Biochemist: The target is a DUF4279 domain-containing protein from Bacteroidota.

Target sequence: MGKISNDVNLRFCIWDYEDITHEDITNLLGIKPYKIYVKGEKMNPKFNRVSKSNAWILGTPYENKDDFNNQMDKILDVLEPKIFVLKELSERYYCEFSCAIFLNNREESTPWIHLSKRYNDFIRKVNVEFDIDIYYPSLD

Starting nanobody: QLQLVESGGGLVQAGGSLRLSCTASGSAFFMGWFRQGPGKEREFVAVIGYLAGSTYYVDSVKGRFTISRDNAKNTLYLQMNSLKSEDTAVYYCAAQGFSNAELDYWGKGTRVTVSS

Co-folded model of the target and the binder:
Amino acid sequence: MGKISNDVNLRFCIWDYEDITHEDITNLLGIKPYKIYVKGEKMNPKFNRVSKSNAWILGTPYENKDDFNNQMDKILDVLEPKIFVLKELSERYYCEFSCAIFLNNREESTPWIHLSKRYNDFIRKVNVEFDIDIYYPSLD
Amino acid sequence: QLQLVESGGGLVQAGGSLRLSCTASGSAFFMGWFRQGPGKEREFVAVIGYLAGSTYYVDSVKGRFTISRDNAKNTLYLQMNSLKSEDTAVYYCAAQGFSNAELDYWGKGTRVTVSS
């Protein structure tokens, strides 16, 4: 019955493909995605929001309490061996790191986020944007 | 299964040019060239991507060799200029299909001999 902690979730996403399949991306990379979104289908069965495009998502469930730097390191461990495939995909499809920050408890420190030299080297080779969404509770 | 058939090898004097071709039986995500000189290990030469046409070359051929592809014809090319005796090798076409993560398809090779 403790308070919900502040949290951060990091994902690497490939969006907007229509001329190749989710399975093609999985096979080309040799990486099983955490999640896919199918254009026009629910993104989460608990909610009615539908995805406006196809997505291939590498990452962890939101409930994972790992810090940002460890999440980035685990993602890069998997992606770095696949740079040439990723460069091809990223020149044609929208790629992003998606960072969700949950500020559930104002009595805790905010999550620490550091973009390292390793990250900088990766984005010099792969065309990837960085998106941040910050969530905090409604007081309605 | 992708089948790869190379052509265009032959004998050429140093400083000369050759153009190698490789026809694939279907579409490939990556296509590239490798070579094996006498008594040597097979080495990477160049690769080109399907989607963006990104290219990468081994340093020893940069500025002399140009890789290209015609996706409509499933054909890969290697334009080899300013040839040197050390370019003498069997040249192999290689490809990665869309259903795997590796360069798993290989041609039988075409021989290039550069005479001094």

All structures and binding effects discussed here are inferred by computation, not measured.

Numbering sequentially along each chain, what does Gly49→Glu in the nanobody do?

Structural biologist: Predicted affinity decreases sharply. Gly49 only grazes the target's Glu88, and with glutamate there the nanobody cannot be placed reliably. Crowding or charge repulsion could be responsible. The starting design remains our template, the best so far, on which each mutant is built.

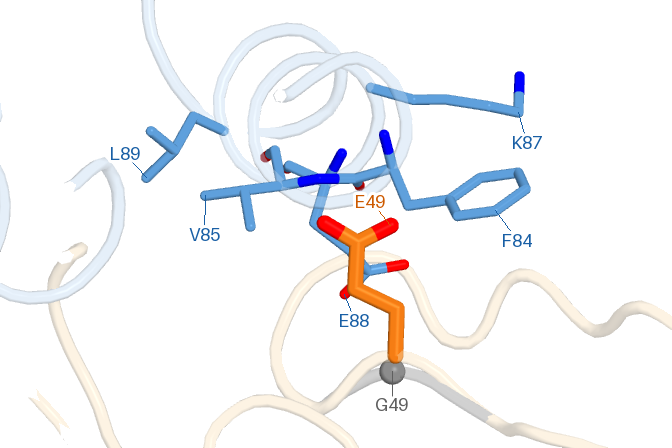
Gly49→Glu overlaid on the template's pose, with the old residue in gray, the new one in orange, and target Phe84, Val85, Lys87, Glu88 and Leu89 in blue. Here and below, any dashes link polar atoms that lie close in one sampled model; some don't hold up in repeat predictions, and the text doesn't count them.

Biochemist: What about Ser99→Tyr?

Structural biologist: That mutant is expected to be a much weaker binder, so the template stands. Ser99 has only marginal contact with the target's Asn27, and the tyrosine version has no dependable binding pose. The ring may be too bulky for this site.

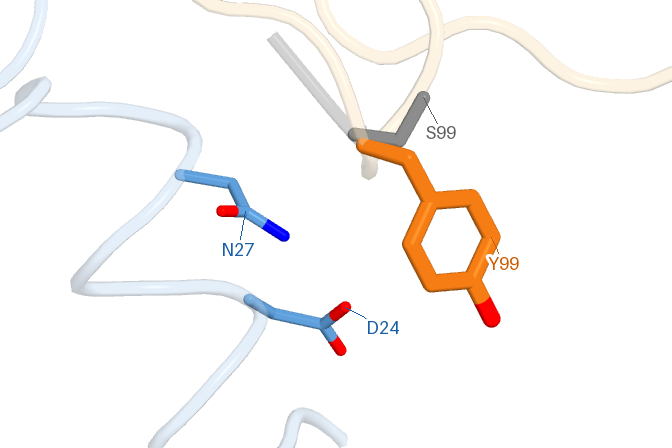
Ser99→Tyr with target Asp24 and Asn27.

Biochemist: How does Leu51→Tyr fare?

Structural biologist: It is a better predicted binder and becomes the template. Leucine rests against the target's Glu88, Leu89 and Arg92. Tyrosine trades Leu89 for Glu91 and keeps the backbone hydrogen bond to Glu88. Elsewhere, the binder's Phe29, Val47 and Ala52 gain contacts with target Leu89, Phe84 and Glu88, respectively. A flat ring with a polar tip plausibly suits the long, charged side chains of this helix better than leucine does.

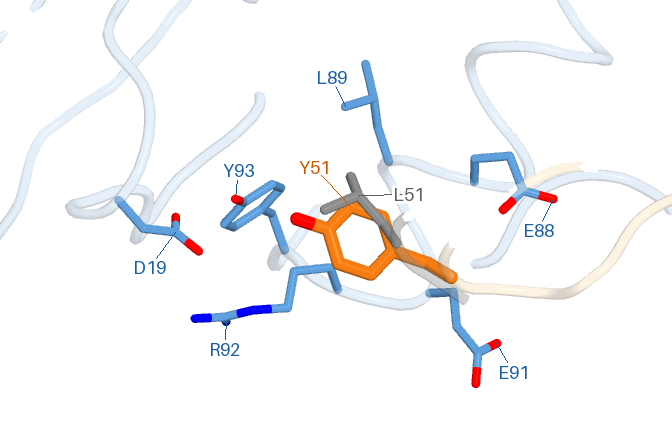
Leu51→Tyr with target Asp19, Glu88, Leu89, Glu91, Arg92 and Tyr93.

Biochemist: With Tyr51 in place, what does Gly49→Trp do?

Structural biologist: It is predicted to be highly deleterious, and we keep glycine. A glancing contact with target Glu88 gives way to a complex with no trustworthy arrangement. Tryptophan is uncharged, which suggests that size alone can cause trouble here.

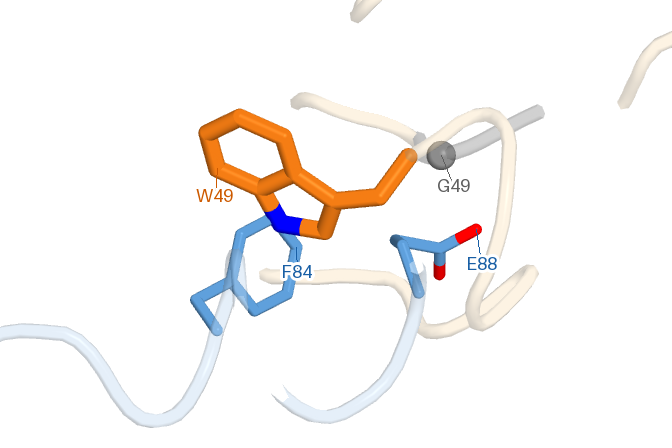
Gly49→Trp overlaid on the template's pose, with target Phe84 and Glu88.

Biochemist: And Asn100→Gly?

Structural biologist: Predicted affinity increases, so Gly100 joins Tyr51 in the template. Both asparagine and glycine merely brush the target's Asn27 and Leu28, so the contacts don't explain the gain. Glycine can adopt backbone angles that other residues find costly, which might help the loop settle.

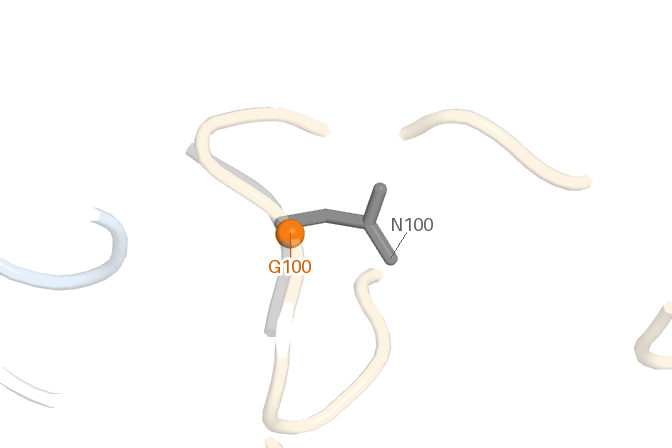
Asn100→Gly, with no target residue close enough to be drawn.

Biochemist: What happens with the reversion Tyr51→Leu in this background?

Structural biologist: It gives a far poorer predicted binder, and Tyr51 stays. In the current template, tyrosine also hydrogen-bonds to the target's Tyr93. Leucine loses that bond and shifts from target Glu91 back to Leu89. The binder's Phe29 loses target Leu89, and its Val47 and Ser54 lose target Phe84, although its Ala101 gains a backbone hydrogen bond with target Asn27. Tyrosine therefore seems to help seat the surrounding interface too.

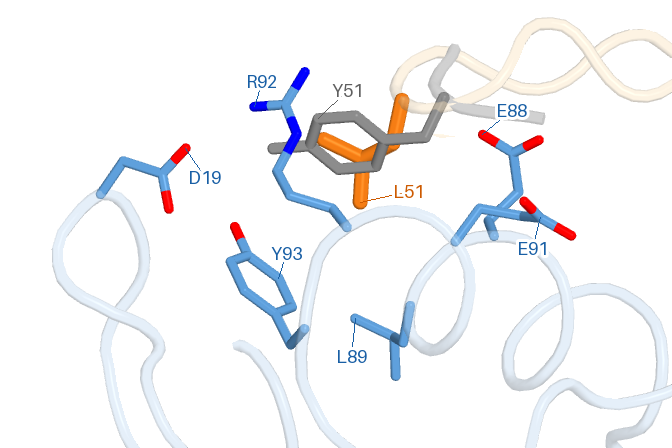
Tyr51→Leu with target Asp19, Glu88, Leu89, Glu91, Arg92 and Tyr93.

Biochemist: What is the effect of Ser54→Gly?

Structural biologist: The mutation is predicted to be harmful and is not kept. Ser54 lies against the target's Phe84 and hydrogen-bonds to its Glu88 through both backbone and side chain. Glycine retains only the backbone bond. A new contact between binder Ala52 and target Lys87 apparently cannot make up for losing a small hydroxyl group well suited to a carboxylate.

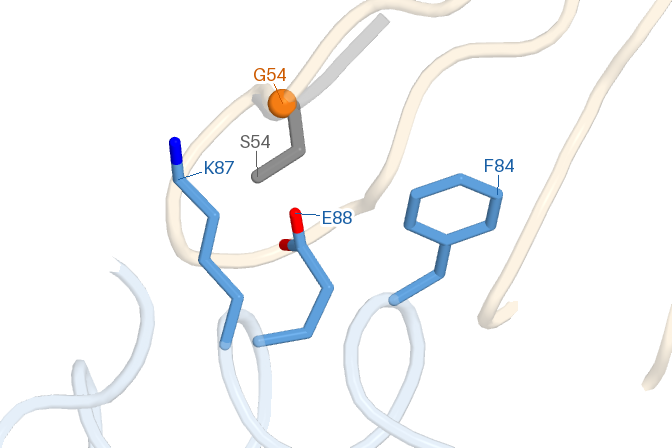
Ser54→Gly with target Phe84, Lys87 and Glu88.

Biochemist: How about Phe30→Trp, one aromatic for another?

Structural biologist: We expect a weaker binder, so phenylalanine remains. It touches the target's Phe84, Val85 and Glu88, whereas tryptophan reaches only Phe84. The binder's Tyr56 also comes away from Phe84, and its Ser99 loses the hydrogen bonds it makes in this template to target Asp24 and Asn27. The larger ring probably fits the patch less well and shifts other parts of the nanobody.

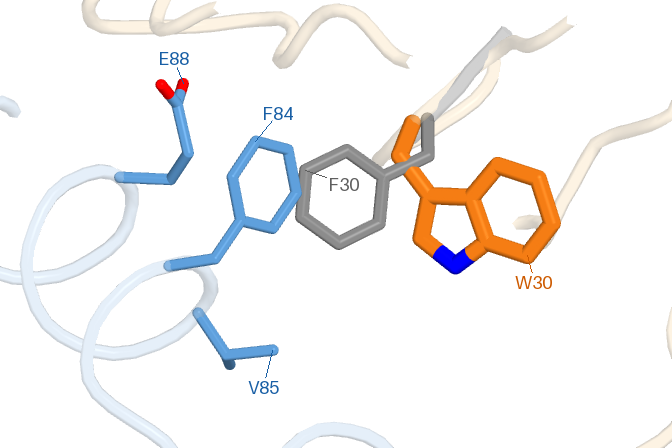
Phe30→Trp with target Phe84, Val85 and Glu88.

Biochemist: What does Ser99→Arg give?

Structural biologist: A poorer predicted binder, which we set aside. Serine hydrogen-bonds to target Asp24 through its side chain and to target Asn27 through its backbone. Arginine simply leans on Asp24 and makes neither bond, despite its complementary charge. Together with the tyrosine mutant, this suggests that large side chains fit poorly here.

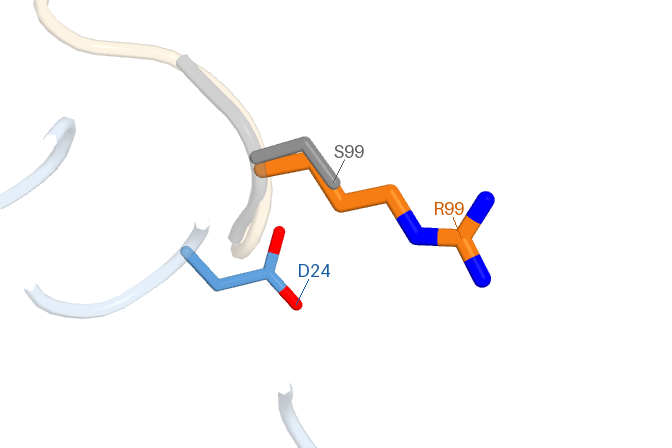
Ser99→Arg with target Asp24.

Biochemist: And Gly49→Val?

Structural biologist: Predicted affinity decreases steeply, leaving the template unchanged. Glycine sits just within reach of target Glu88, while the valine mutant has no convincing placement. Even a modest branched side chain appears to need more room than there is.

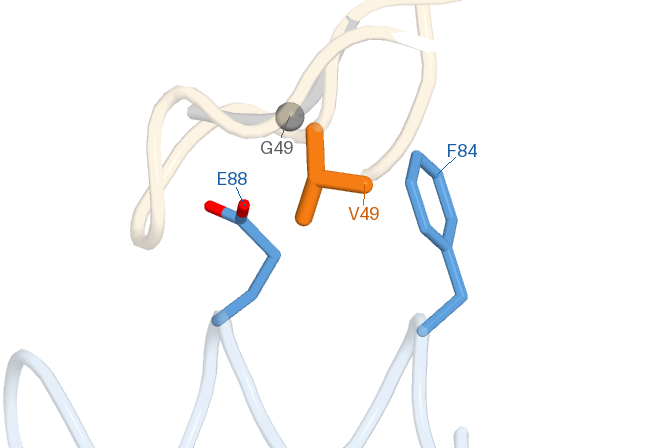
Gly49→Val overlaid on the template's pose, with target Phe84 and Glu88.

Biochemist: How does Gly49→Lys turn out?

Structural biologist: It is predicted to be very harmful and is dropped. Lysine could in principle pair with the target's Glu88, which glycine hardly contacts, yet no reliable complex emerges. With acidic, basic, aromatic and aliphatic replacements all faring alike, the likely requirement is glycine's small size or backbone freedom.

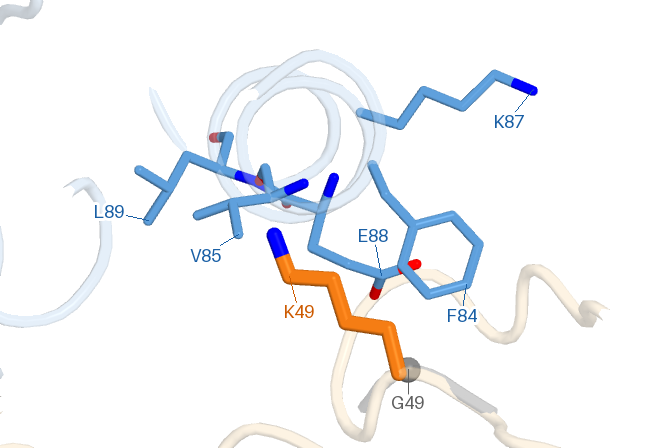
Gly49→Lys overlaid on the template's pose, with target Phe84, Val85, Lys87, Glu88 and Leu89.

Biochemist: What about Ala52→Thr?

Structural biologist: This mutant is expected to be a far weaker binder, so Ala52 stays. Alanine nestles against the target's Glu88 and Glu91 and makes a backbone hydrogen bond to Glu88. With threonine, the pose is too uncertain to read contacts from. Its branched side chain might disturb the loop's close approach to the helix.

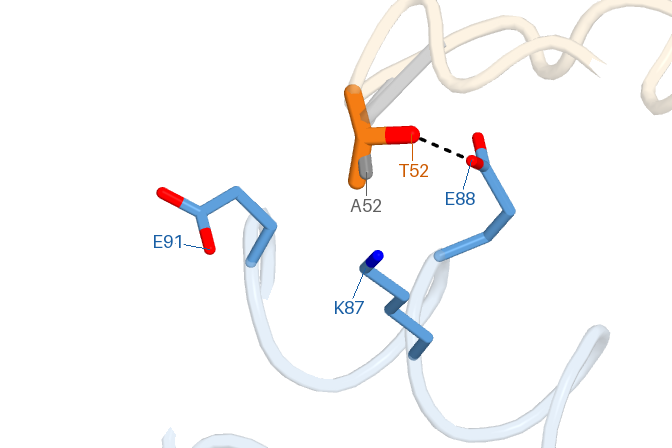
Ala52→Thr with target Lys87, Glu88 and Glu91.

Biochemist: What comes of Ser54→Arg?

Structural biologist: It is predicted to be strongly deleterious, and serine is retained. Serine touches target Phe84 and bonds to target Glu88, but the arginine mutant finds no well-defined position on the target. Since glycine also lowers predicted affinity, I infer that this site needs a side chain that is both short and able to hydrogen-bond.

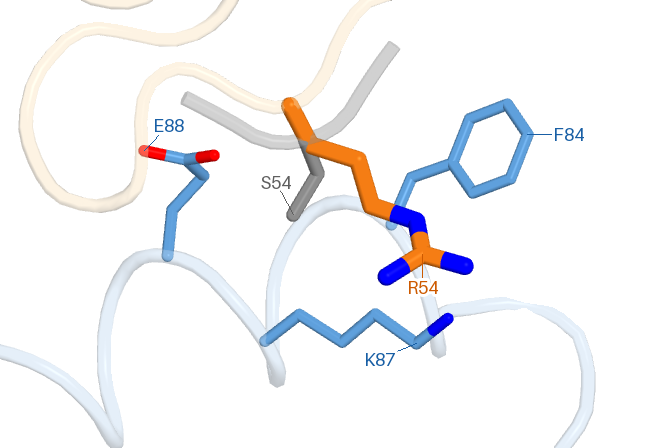
Ser54→Arg with target Phe84, Lys87 and Glu88.

Biochemist: How does Phe29→Leu compare with the template?

Structural biologist: Predicted affinity decreases, so we keep Phe29. Its ring spans target Leu28 on one helix and Val85, Glu88 and Leu89 on another, while leucine holds on to Leu28 alone. The hydrogen bonds from binder Tyr51 to target Tyr93 and from binder Ser99 to target Asp24 also disappear. Leucine is hydrophobic too, but it seems to lack the reach to bridge this largely nonpolar patch.

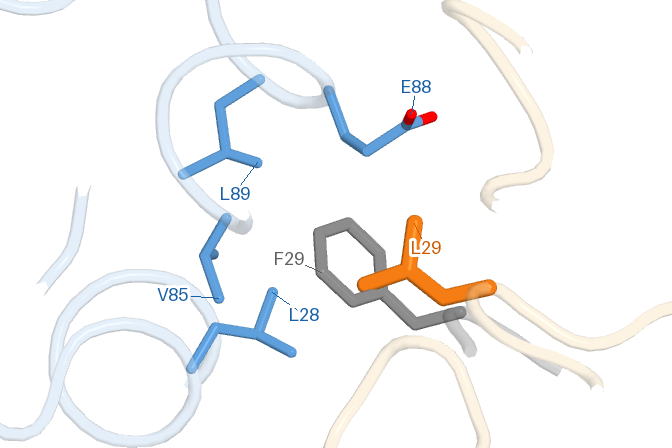
Phe29→Leu with target Leu28, Val85, Glu88 and Leu89.

Biochemist: And Ala52→Gly?

Structural biologist: That is a much poorer predicted binder and is not carried forward. The backbone bond to target Glu88 survives, but the packing against Glu88 and Glu91 goes with the methyl group, and the binder's Tyr51 loses Glu91 as well. Glycine may also loosen the loop. Given the threonine result, alanine looks closely matched to the available space.

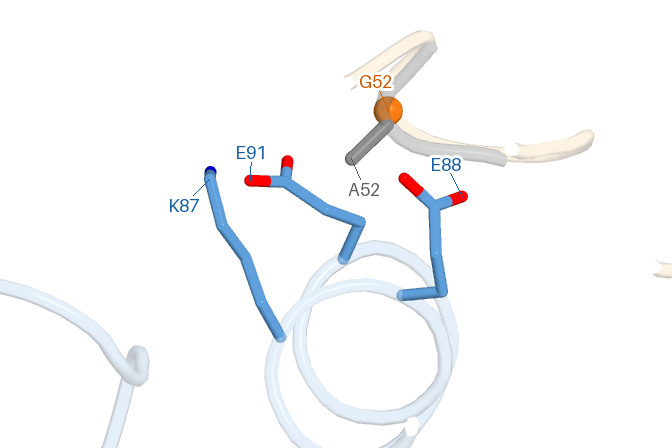
Ala52→Gly with target Lys87, Glu88 and Glu91.

Biochemist: What does Gly100→Gln do?

Structural biologist: It is predicted to be deleterious, so Gly100 remains. Glutamine, like glycine, only skims the target's Asn27 and Leu28, and again the contacts offer no explanation. Glycine's advantage over both asparagine and glutamine would fit an effect on loop shape.

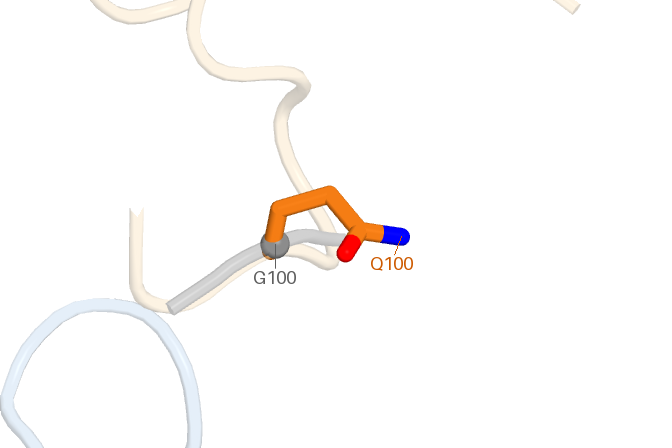
Gly100→Gln, with no target residue near enough to be drawn.

Biochemist: Which design comes out best overall?

Structural biologist: The one carrying Leu51→Tyr and Asn100→Gly. It is expected to be a much stronger binder than the starting nanobody, and its interface is predicted with confidence.

Final sequence: QLQLVESGGGLVQAGGSLRLSCTASGSAFFMGWFRQGPGKEREFVAVIGYYAGSTYYVDSVKGRFTISRDNAKNTLYLQMNSLKSEDTAVYYCAAQGFSGAELDYWGKGTRVTVSS

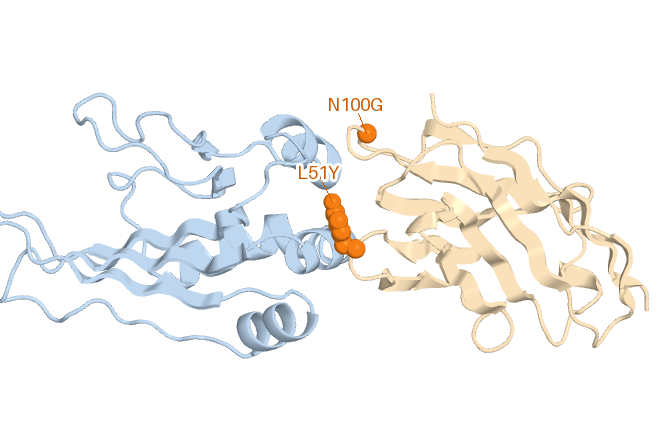
The whole final complex, with the target in pale blue, the binder in pale orange, and the changed residues Tyr51 and Gly100 as orange spheres.

Biochemist: So what does this target want from a binder?

Structural biologist: The predictions favor a loop fitted closely around the target's Glu88, which takes backbone hydrogen bonds from binder residues Tyr50 through Ser54. That region does best with glycine at 49, alanine's methyl at 52, and serine's hydroxyl at 54 bonding to the same glutamate. At 51, tyrosine is preferred to leucine, lying against target Glu88, Glu91 and Arg92 and bonding to Tyr93.

Beside this polar center, the models favor the binder's Phe29 and Phe30 covering the hydrophobic patch of target Leu28, Phe84, Val85 and Leu89. Binder Val47 and Tyr56 also meet Phe84, and binder Phe98 meets target Ile20, though no mutant tests those positions. Near the target's Asp24 and Asn27, the preference is for a hydrogen-bonding serine at binder position 99, followed by glycine.

The changes to avoid, by these predictions, are adding a side chain at 49, enlarging 30, 52, 54 or 99, trimming 52 or 54 to glycine, replacing the ring at 29 or 51 with leucine, and putting an amide side chain at 100. Opposite charge is no shortcut either: predicted affinity decreases with lysine or arginine at each position tried beside the target's acidic residues.